# Reviewing substitutions in a minibinder against VPS25

The surface this binder covers lies mostly near the N-terminus of VPS25, an ESCRT-II complex subunit, here from Eremothecium. It comprises a proline-rich stretch, a loop and the helix that follows, plus an arginine from farther along the chain.

Target sequence: MSSCNGAKCDLITLPMPFPPIYDFPPLYTRQPNSLIRKQQLETWVNILIQHARENKGWLISHDGKLLEPKQDHSLFVNENIQRQVPDPFIDEIWVYALQKGTVLKHTNDSFYILWKSLDSWSSLLLQWFETTGKLNQVVTIYEIVSGDDSSAWEFYSMNEQICELALSKLVDRGRATMITNDGKVVAVKVV

The starting design is a helical minibinder of 63 residues with no reliable placement on the target.

Starting sequence: MRKLTIEELIEKYSKLFPDFLEELVRPLKQKLEANGKNPSDKEIKKEILKILKDYFEYDDKNQ

Computed backbone of the complex, before any changes:
Amino acid sequence: MSSCNGAKCDLITLPMPFPPIYDFPPLYTRQPNSLIRKQQLETWVNILIQHARENKGWLISHDGKLLEPKQDHSLFVNENIQRQVPDPFIDEIWVYALQKGTVLKHTNDSFYILWKSLDSWSSLLLQWFETTGKLNQVVTIYEIVSGDDSSAWEFYSMNEQICELALSKLVDRGRATMITNDGKVVAVKVV
Amino acid sequence: MRKLTIEELIEKYSKLFPDFLEELVRPLKQKLEANGKNPSDKEIKKEILKILKDYFEYDDKNQ
Repeated sequence: MSSCNGAKCDLITLPMPFPPIYDFPPLYTRQPNSLIRKQQLETWVNILIQHARENKGWLISHDGKLLEPKQDHSLFVNENIQRQVPDPFIDEIWVYALQKGTVLKHTNDSFYILWKSLDSWSSLLLQWFETTGKLNQVVTIYEIVSGDDSSAWEFYSMNEQICELALSKLVDRGRATMITNDGKVVAVKVV
Repeated sequence: MRKLTIEELIEKYSKLFPDFLEELVRPLKQKLEANGKNPSDKEIKKEILKILKDYFEYDDKNQ
């Protein structure tokens, strides 16, 4: 059987893991023109977000490697066109992403990736509590991100610190109370 | 790996990335209007092509 039968070829055709501009060689060279450079930075941030979303990734190292889930390949290195982003430009990309609010600093060498805003994650979490009958009861962070009732939701496998940050939006709105053990958030009650 | 000419690269990538070009157009038009001109579409296109040519030439020299 050949690998190419009508609808089956369409299903087997490899998904494009990156947008076409990822293979555009000048993307990797910091441009002195500020209008072009702003577009380069916007493009790199969009690539970071898309990469995180497609891999359900929550944490990326400074040099562009997914840490959750772990992948060894750097986003900033493109072997297909033999290009890489130099370290000073990588620094600039992360500064821009931080200013835009699309990432949060985890360590000096890693970043949480918000492929939805914290407000959007907060709204999705509230919807989960409402539709699965979890309001007005204590629910662990583990049950939210890894439990059987969350397995079909986009936040499934979410990094627990990001989950806490999103839930804190509900606390700020008077819709939730955090439950701590030794100063660590372990559960939440959403109303 | 066969290199494309600058003109071939501009043609290829301008067709593939129309949104990228639109995001260049807005601030460029604002800059030209601040100089007391209402630039025509032809003038804006000329400036965009100049910017793209400089982009490819800079990359070629500094890769």

Every complex described here is a model, and every binding outcome is a prediction drawn from those models rather than a measurement. Each candidate makes substitutions in the best binder so far, called the reference, and is compared with it.

## Candidate 1: K31Q

K31Q is predicted to strengthen binding and becomes the reference. With Lys31 in its second helix, the binder has no dependable pose; with Gln31 it has one, and the glutamine grazes target Leu35. Removing a charge beside a hydrophobic side chain may help, although so light a contact hardly explains the gain.

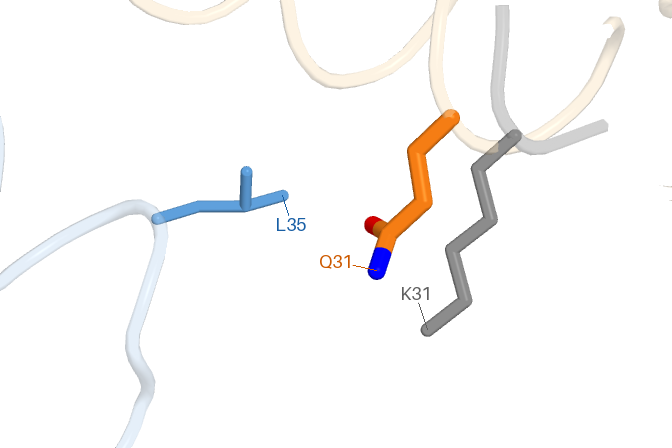
K31Q near target Leu35, with the old side chain in gray, the new one in orange and target residues in blue. Each close-up shows one of several predicted models, with close polar atoms joined by dashes; a bond that most other predictions lack is treated as absent in the text.

## Candidate 2: Y13R and L28I

Y13R with L28I is far inferior by the score. In the reference, Tyr13 of the binder's first helix rests on target Phe24 and Pro25, while Leu28 of the second meets target Leu35. The candidate cannot be placed reliably. Arginine brings charge to a nonpolar patch and isoleucine reshapes a hydrophobic contact, so either could be responsible.

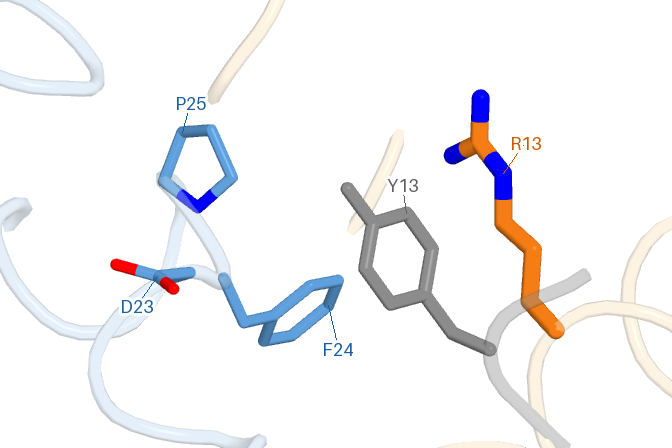
Y13R beside target Asp23, Phe24 and Pro25.

## Candidate 3: L24V and Q63H

Together, L24V and Q63H are predicted to weaken binding. Binder Leu24, in the second helix, lies against target Ile36, and the terminal Gln63 hydrogen-bonds to target Arg83. After the changes, the pose is uncertain. Valine has less reach than leucine, and histidine may not reproduce the amide's bonding geometry, but the two effects cannot be separated.

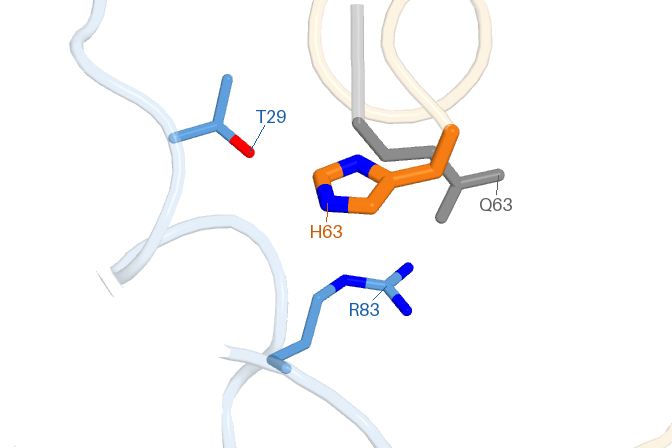
Q63H with target Thr29 and Arg83.

## Candidate 4: F56H

F56H is predicted to weaken binding sharply. Phe56, in the binder's third helix, sits against target Phe24 and Pro26, whereas the histidine version finds no convincing pose. Histidine keeps a flat ring but is smaller and more polar, which suggests that this patch needs a hydrophobic partner.

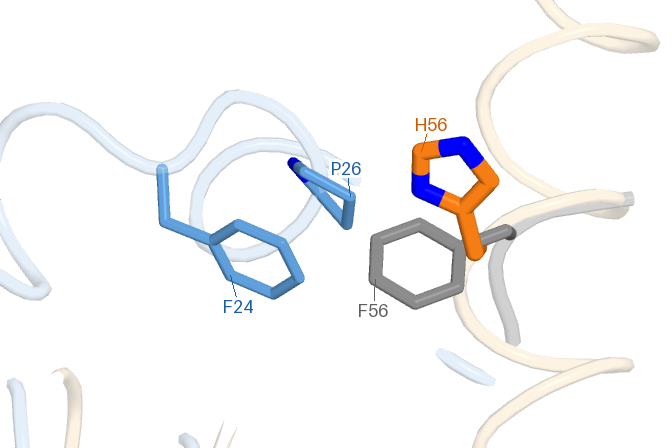
F56H next to target Phe24 and Pro26.

## Candidate 5: Y13I

By the score, Y13I is inferior to the reference. The binder's tyrosine covers target Phe24 and Pro25, and with isoleucine the placement becomes unreliable. Hydrophobicity alone therefore seems insufficient. Like arginine, isoleucine lacks an aromatic face to lay against the phenylalanine and proline rings.

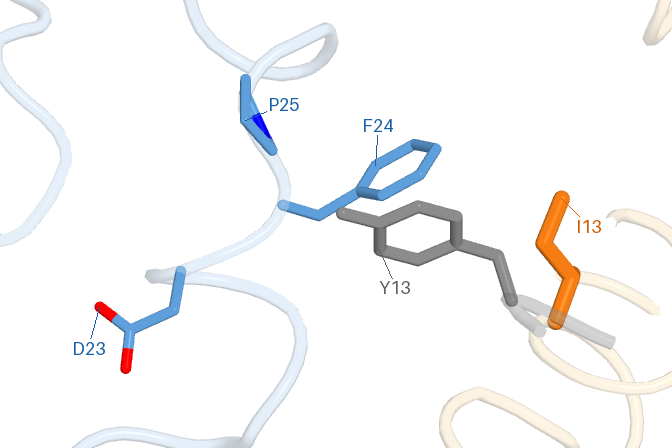
Y13I alongside target Asp23, Phe24 and Pro25.

## Candidate 6: L24M and Y55W

L24M with Y55W leaves predicted binding essentially unchanged, and the reference stays. Binder Met24 contacts target Gln39, where leucine met Ile36. In the third helix, Trp55 keeps the tyrosine's contacts with target Phe24, Pro26, Gln31 and Ile36. It packs against target Gln40 instead of hydrogen-bonding to it, and bonds to the backbone of Pro26. Binder Tyr58 meanwhile loses target Gln31. The site appears to have room for a larger ring, with gains and losses perhaps cancelling.

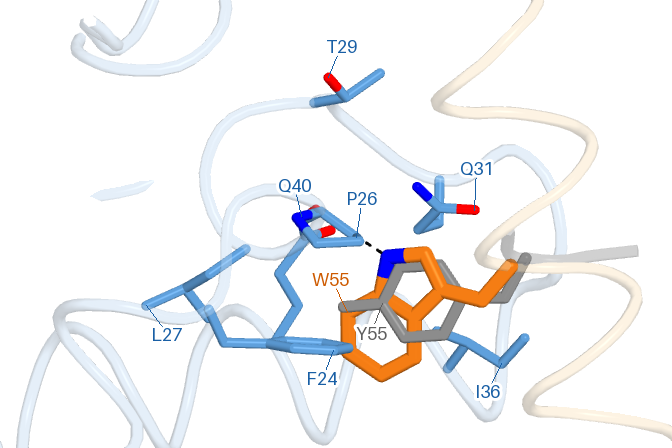
Y55W among target Phe24, Pro26, Gln31, Ile36 and Gln40.

## Candidate 7: E23D and Q63E

Predicted binding weakens with E23D and Q63E. Glu23, in the binder's second helix, only brushes target Gln39, while binder Gln63 bonds to target Arg83. Glutamate might seem a natural partner for that arginine, but the candidate has no trustworthy pose in which to show a salt bridge. The shortening at position 23 could equally be the cause.

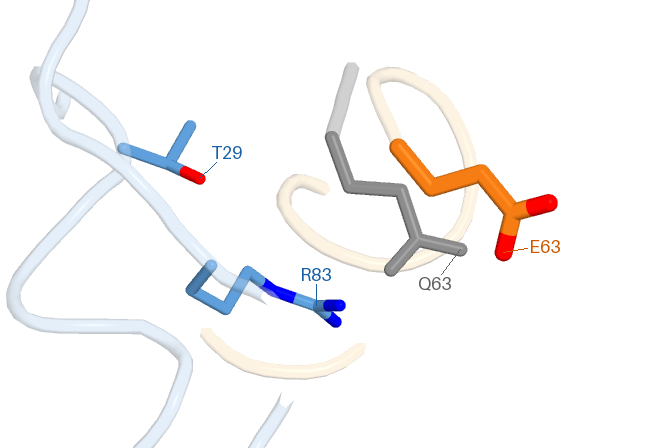
Q63E near target Thr29 and Arg83.

## Candidate 8: E23I

E23I alone is inferior by the score. The binder's glutamate makes only glancing contact with target Gln39, yet isoleucine leaves the pose unresolved. The contacts do not account for this. A hydrophobic, beta-branched residue may simply be a poor fit for a helical position at the rim of the interface.

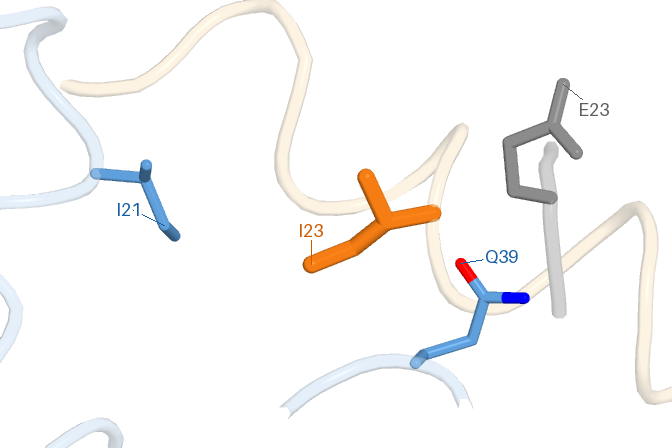
E23I with target Ile21 and Gln39.

## Candidate 9: E23S and N62D

The combination of E23S and N62D is predicted to weaken binding. Both original residues are peripheral: binder Glu23 skims target Gln39, and Asn62, ending the third helix, skims target Thr29. Again no reliable pose emerges. Aspartate, isoleucine and serine all favor helices less than glutamate does, a possible common thread at position 23, though N62D may contribute here.

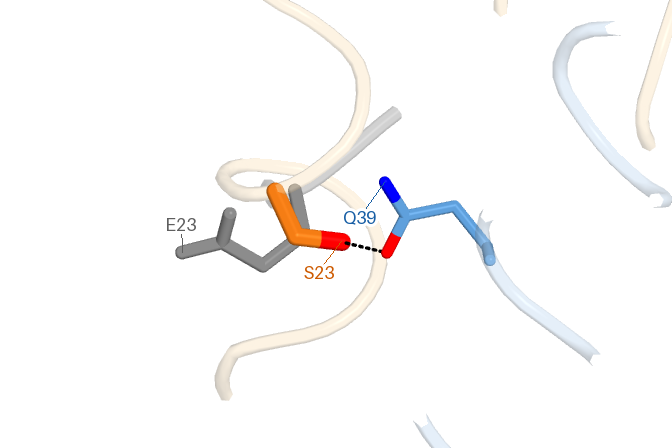
E23S beside target Gln39.

## Candidate 10: Y58V and N62S

Y58V with N62S proves far inferior by the score. Tyr58, in the binder's third helix, spreads over Thr29, Gln31 and Pro32 of the target loop, while binder Asn62 just reaches Thr29. The candidate's placement is uncertain. Valine is unlikely to span the same surface, making loss of the ring the more plausible cause, but it is not tested alone.

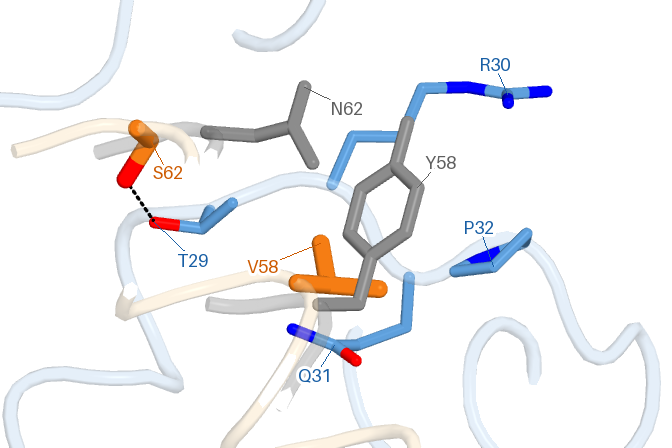
Y58V and N62S along target Thr29, Arg30, Gln31 and Pro32.

## Candidate 11: F20Y

F20Y is predicted to strengthen binding, and the reference now carries it along with K31Q. In the binder's second helix, Phe20 contacts target Ile21 and Gln39. Tyr20 keeps both, extends to target Phe24 and Thr43, and hydrogen-bonds through its own backbone to Gln39. Binder Leu24 also gains target Gln39, and binder Gln31 settles against target Leu35. In exchange, binder Ile51 leaves target Ile36, and Tyr55 loses its bond to target Gln40. A ring with a polar tip plausibly suits this border between hydrophobic and polar residues.

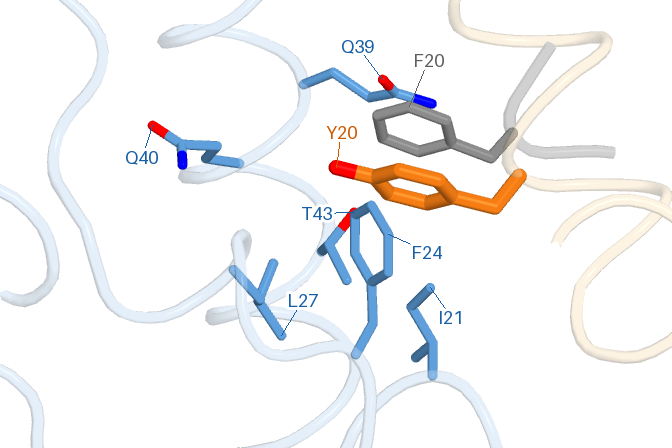
F20Y amid target Ile21, Phe24, Gln39 and Thr43.

## Candidate 12: L28F and Q63T

A large predicted weakening of binding follows L28F and Q63T. Binder Leu28 rests on target Leu35, but Phe28 makes no consistent target contact. Binder Thr63 still meets target Arg83, without the glutamine's hydrogen bond.

Binder Pro27 gains target Leu35 and Tyr55 gains target Gln40. However, binder Gln31 leaves Leu35, and Tyr20 loses both target Phe24 and its backbone bond to Gln39. The bulkier ring may displace the second helix, though the terminal change could share the blame.

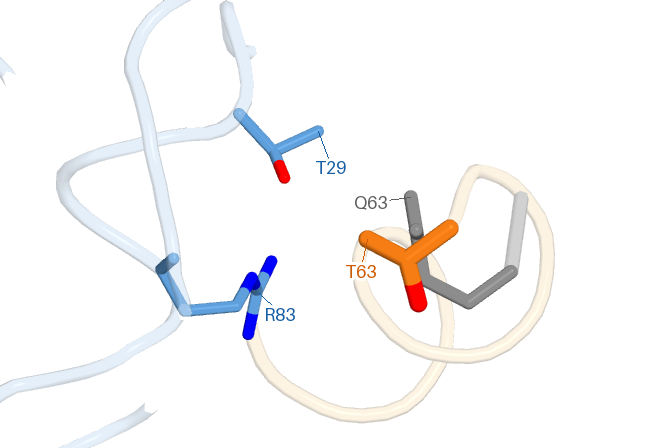
Q63T near target Thr29 and Arg83, with the old binder superimposed on the new pose.

## Candidate 13: F17Y and P39L

F17Y with P39L is superior by the score, and both substitutions enter the reference. In the loop after the binder's first helix, Tyr17 covers target Pro20, Ile21 and Phe24, just as phenylalanine did. Binder position 39, in another loop, has no lasting target contact as either proline or leucine. Elsewhere, binder Tyr13 gains target Pro26, and the backbone of Tyr55 bonds to target Gln31. The binder may be seated slightly differently, but neither substitution can be credited alone.

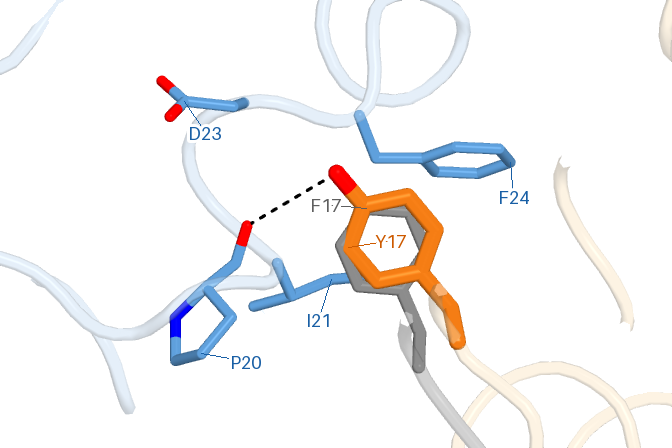
F17Y against target Pro20, Ile21, Asp23 and Phe24.

## Candidate 14: Y17F and L24I

Y17F and L24I together are predicted to weaken binding greatly. Their own partners are unchanged: binder position 17 meets target Pro20, Ile21 and Phe24, and position 24 meets target Ile36 and Gln39. The differences lie elsewhere. Binder Tyr20 and Tyr55 lose their backbone bonds, and Tyr58 leaves target Gln31. New contacts from binder Tyr20, Glu23 and Gln63 to target Leu27, Gln39 and Arg83, respectively, do not appear to compensate.

The missing hydroxyl could matter, as could the beta branch at position 24, a feature shared with the earlier valine and absent from leucine and methionine.

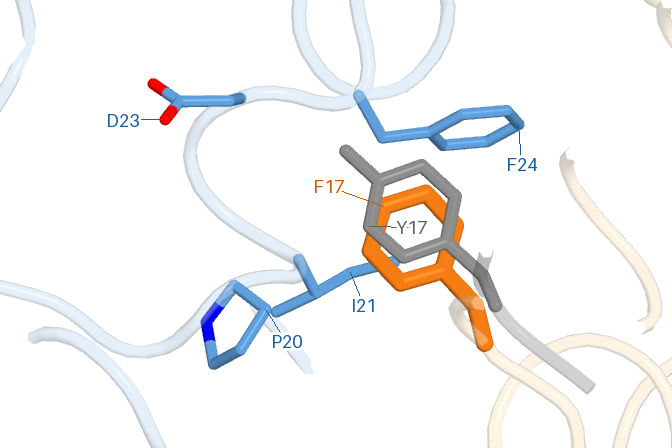
Y17F with target Pro20, Ile21, Asp23 and Phe24.

## Candidate 15: Y20F

The reversion Y20F is far inferior by the score. Binder Phe20 retains target Ile21 and Phe24 but loses Thr43 and Gln39, including the backbone bond. Binder Tyr17 also leaves target Ile21 and Phe24, and Tyr13 leaves Pro26, while binder Leu28 and Ile51 pick up target Ile36. Tested alone in both directions, tyrosine is favored each time, possibly because its hydroxyl helps position the ring toward the polar side of the site.

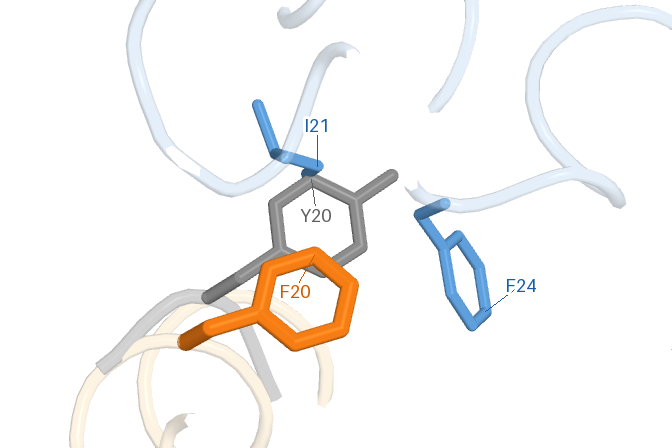
Y20F beside target Ile21 and Phe24, with the old binder overlaid on the new pose.

## Candidate 16: L21F and E23K

L21F with E23K is predicted to strengthen binding, and both are carried forward. Leu21, in the binder's second helix, has no regular target contact, whereas Phe21 reaches target Phe24. Binder Lys23 touches target Gln39 as lightly as glutamate did. The gain comes despite binder Tyr13 losing target Pro26 and Tyr20 losing its backbone bond, so that bond seems dispensable.

Added aromatic packing is an attractive explanation, but the substitutions are not separated. Lysine, long and helix-friendly like glutamate, also fits the pattern at position 23.

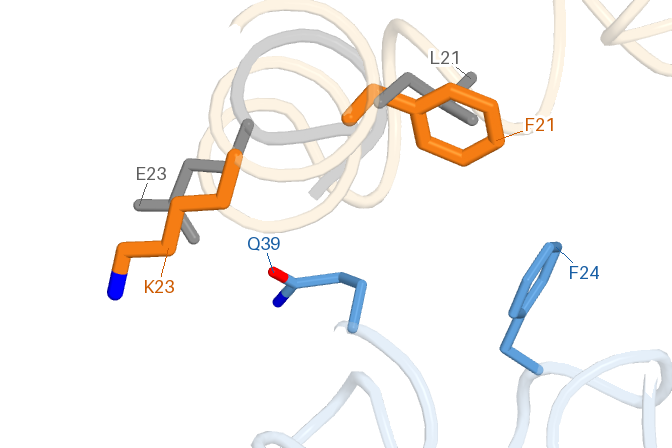
L21F and E23K with target Phe24 and Gln39.

## Candidate 17: Y55Q and D59S

By the score, Y55Q with D59S is far inferior. Binder Gln55 keeps target Pro26, Gln31 and Ile36, along with the backbone bond, but loses Phe24. Asp59, also in the binder's third helix, contacts target Pro26, hydrogen-bonds to Thr29 and forms a salt bridge with Arg83. Ser59 keeps Pro26 but loses Thr29 and offers Arg83 only a hydrogen bond. Binder Gln63 gains a bond to that arginine, while Tyr58 leaves target Gln31. Losing both an aromatic contact and a charge pair probably explains the drop, in unknown proportions.

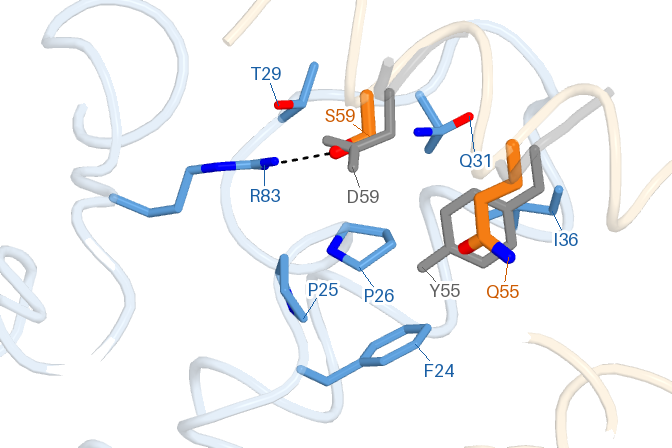
Y55Q and D59S among target Phe24, Pro26, Thr29, Gln31, Ile36 and Arg83.

## The resulting design

Candidate 16 is the best overall, carrying F17Y, F20Y, L21F, E23K, K31Q and P39L. It is far superior to the start by the score, and its interface is modeled with confidence. In this model, binder Tyr17 also hydrogen-bonds to the backbone of target Pro20, and binder Pro27 rests on target Leu35.

Final sequence: MRKLTIEELIEKYSKLYPDYFEKLVRPLKQQLEANGKNLSDKEIKKEILKILKDYFEYDDKNQ

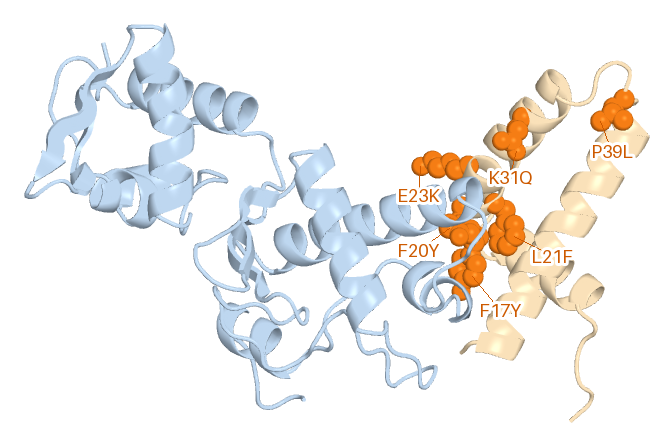
The final complex, with the target in pale blue, the binder in pale orange and side chains that differ from the start as orange spheres.

## What this target wants from a binder

The predictions favor an aromatic cluster around target Phe24 and the nearby prolines, supplied by binder Tyr13, Tyr17, Tyr20, Phe21, Tyr55 and Phe56. Single substitutions give the clearest support for tyrosine at 13 and 20 and phenylalanine at 56. Tryptophan at 55 appears tolerated, at least alongside Met24.

Against target Leu35, Ile36 and Gln39, the models favor leucines at binder positions 24 and 28, and glutamine over lysine at 31. Binder Tyr58 covers the target loop, while Asp59 supplies an acidic partner for target Arg83, with Gln63 alongside. Position 23 appears to prefer a long, charged, helix-friendly residue.

The predictions argue against smaller or nonaromatic replacements in the cluster and against removing the hydroxyl of binder Tyr20. More tentatively, because the evidence comes from paired substitutions, they discourage beta-branched residues at binder positions 24 and 28, a bulky ring at 28, and shortening the side chains at 58 and 59.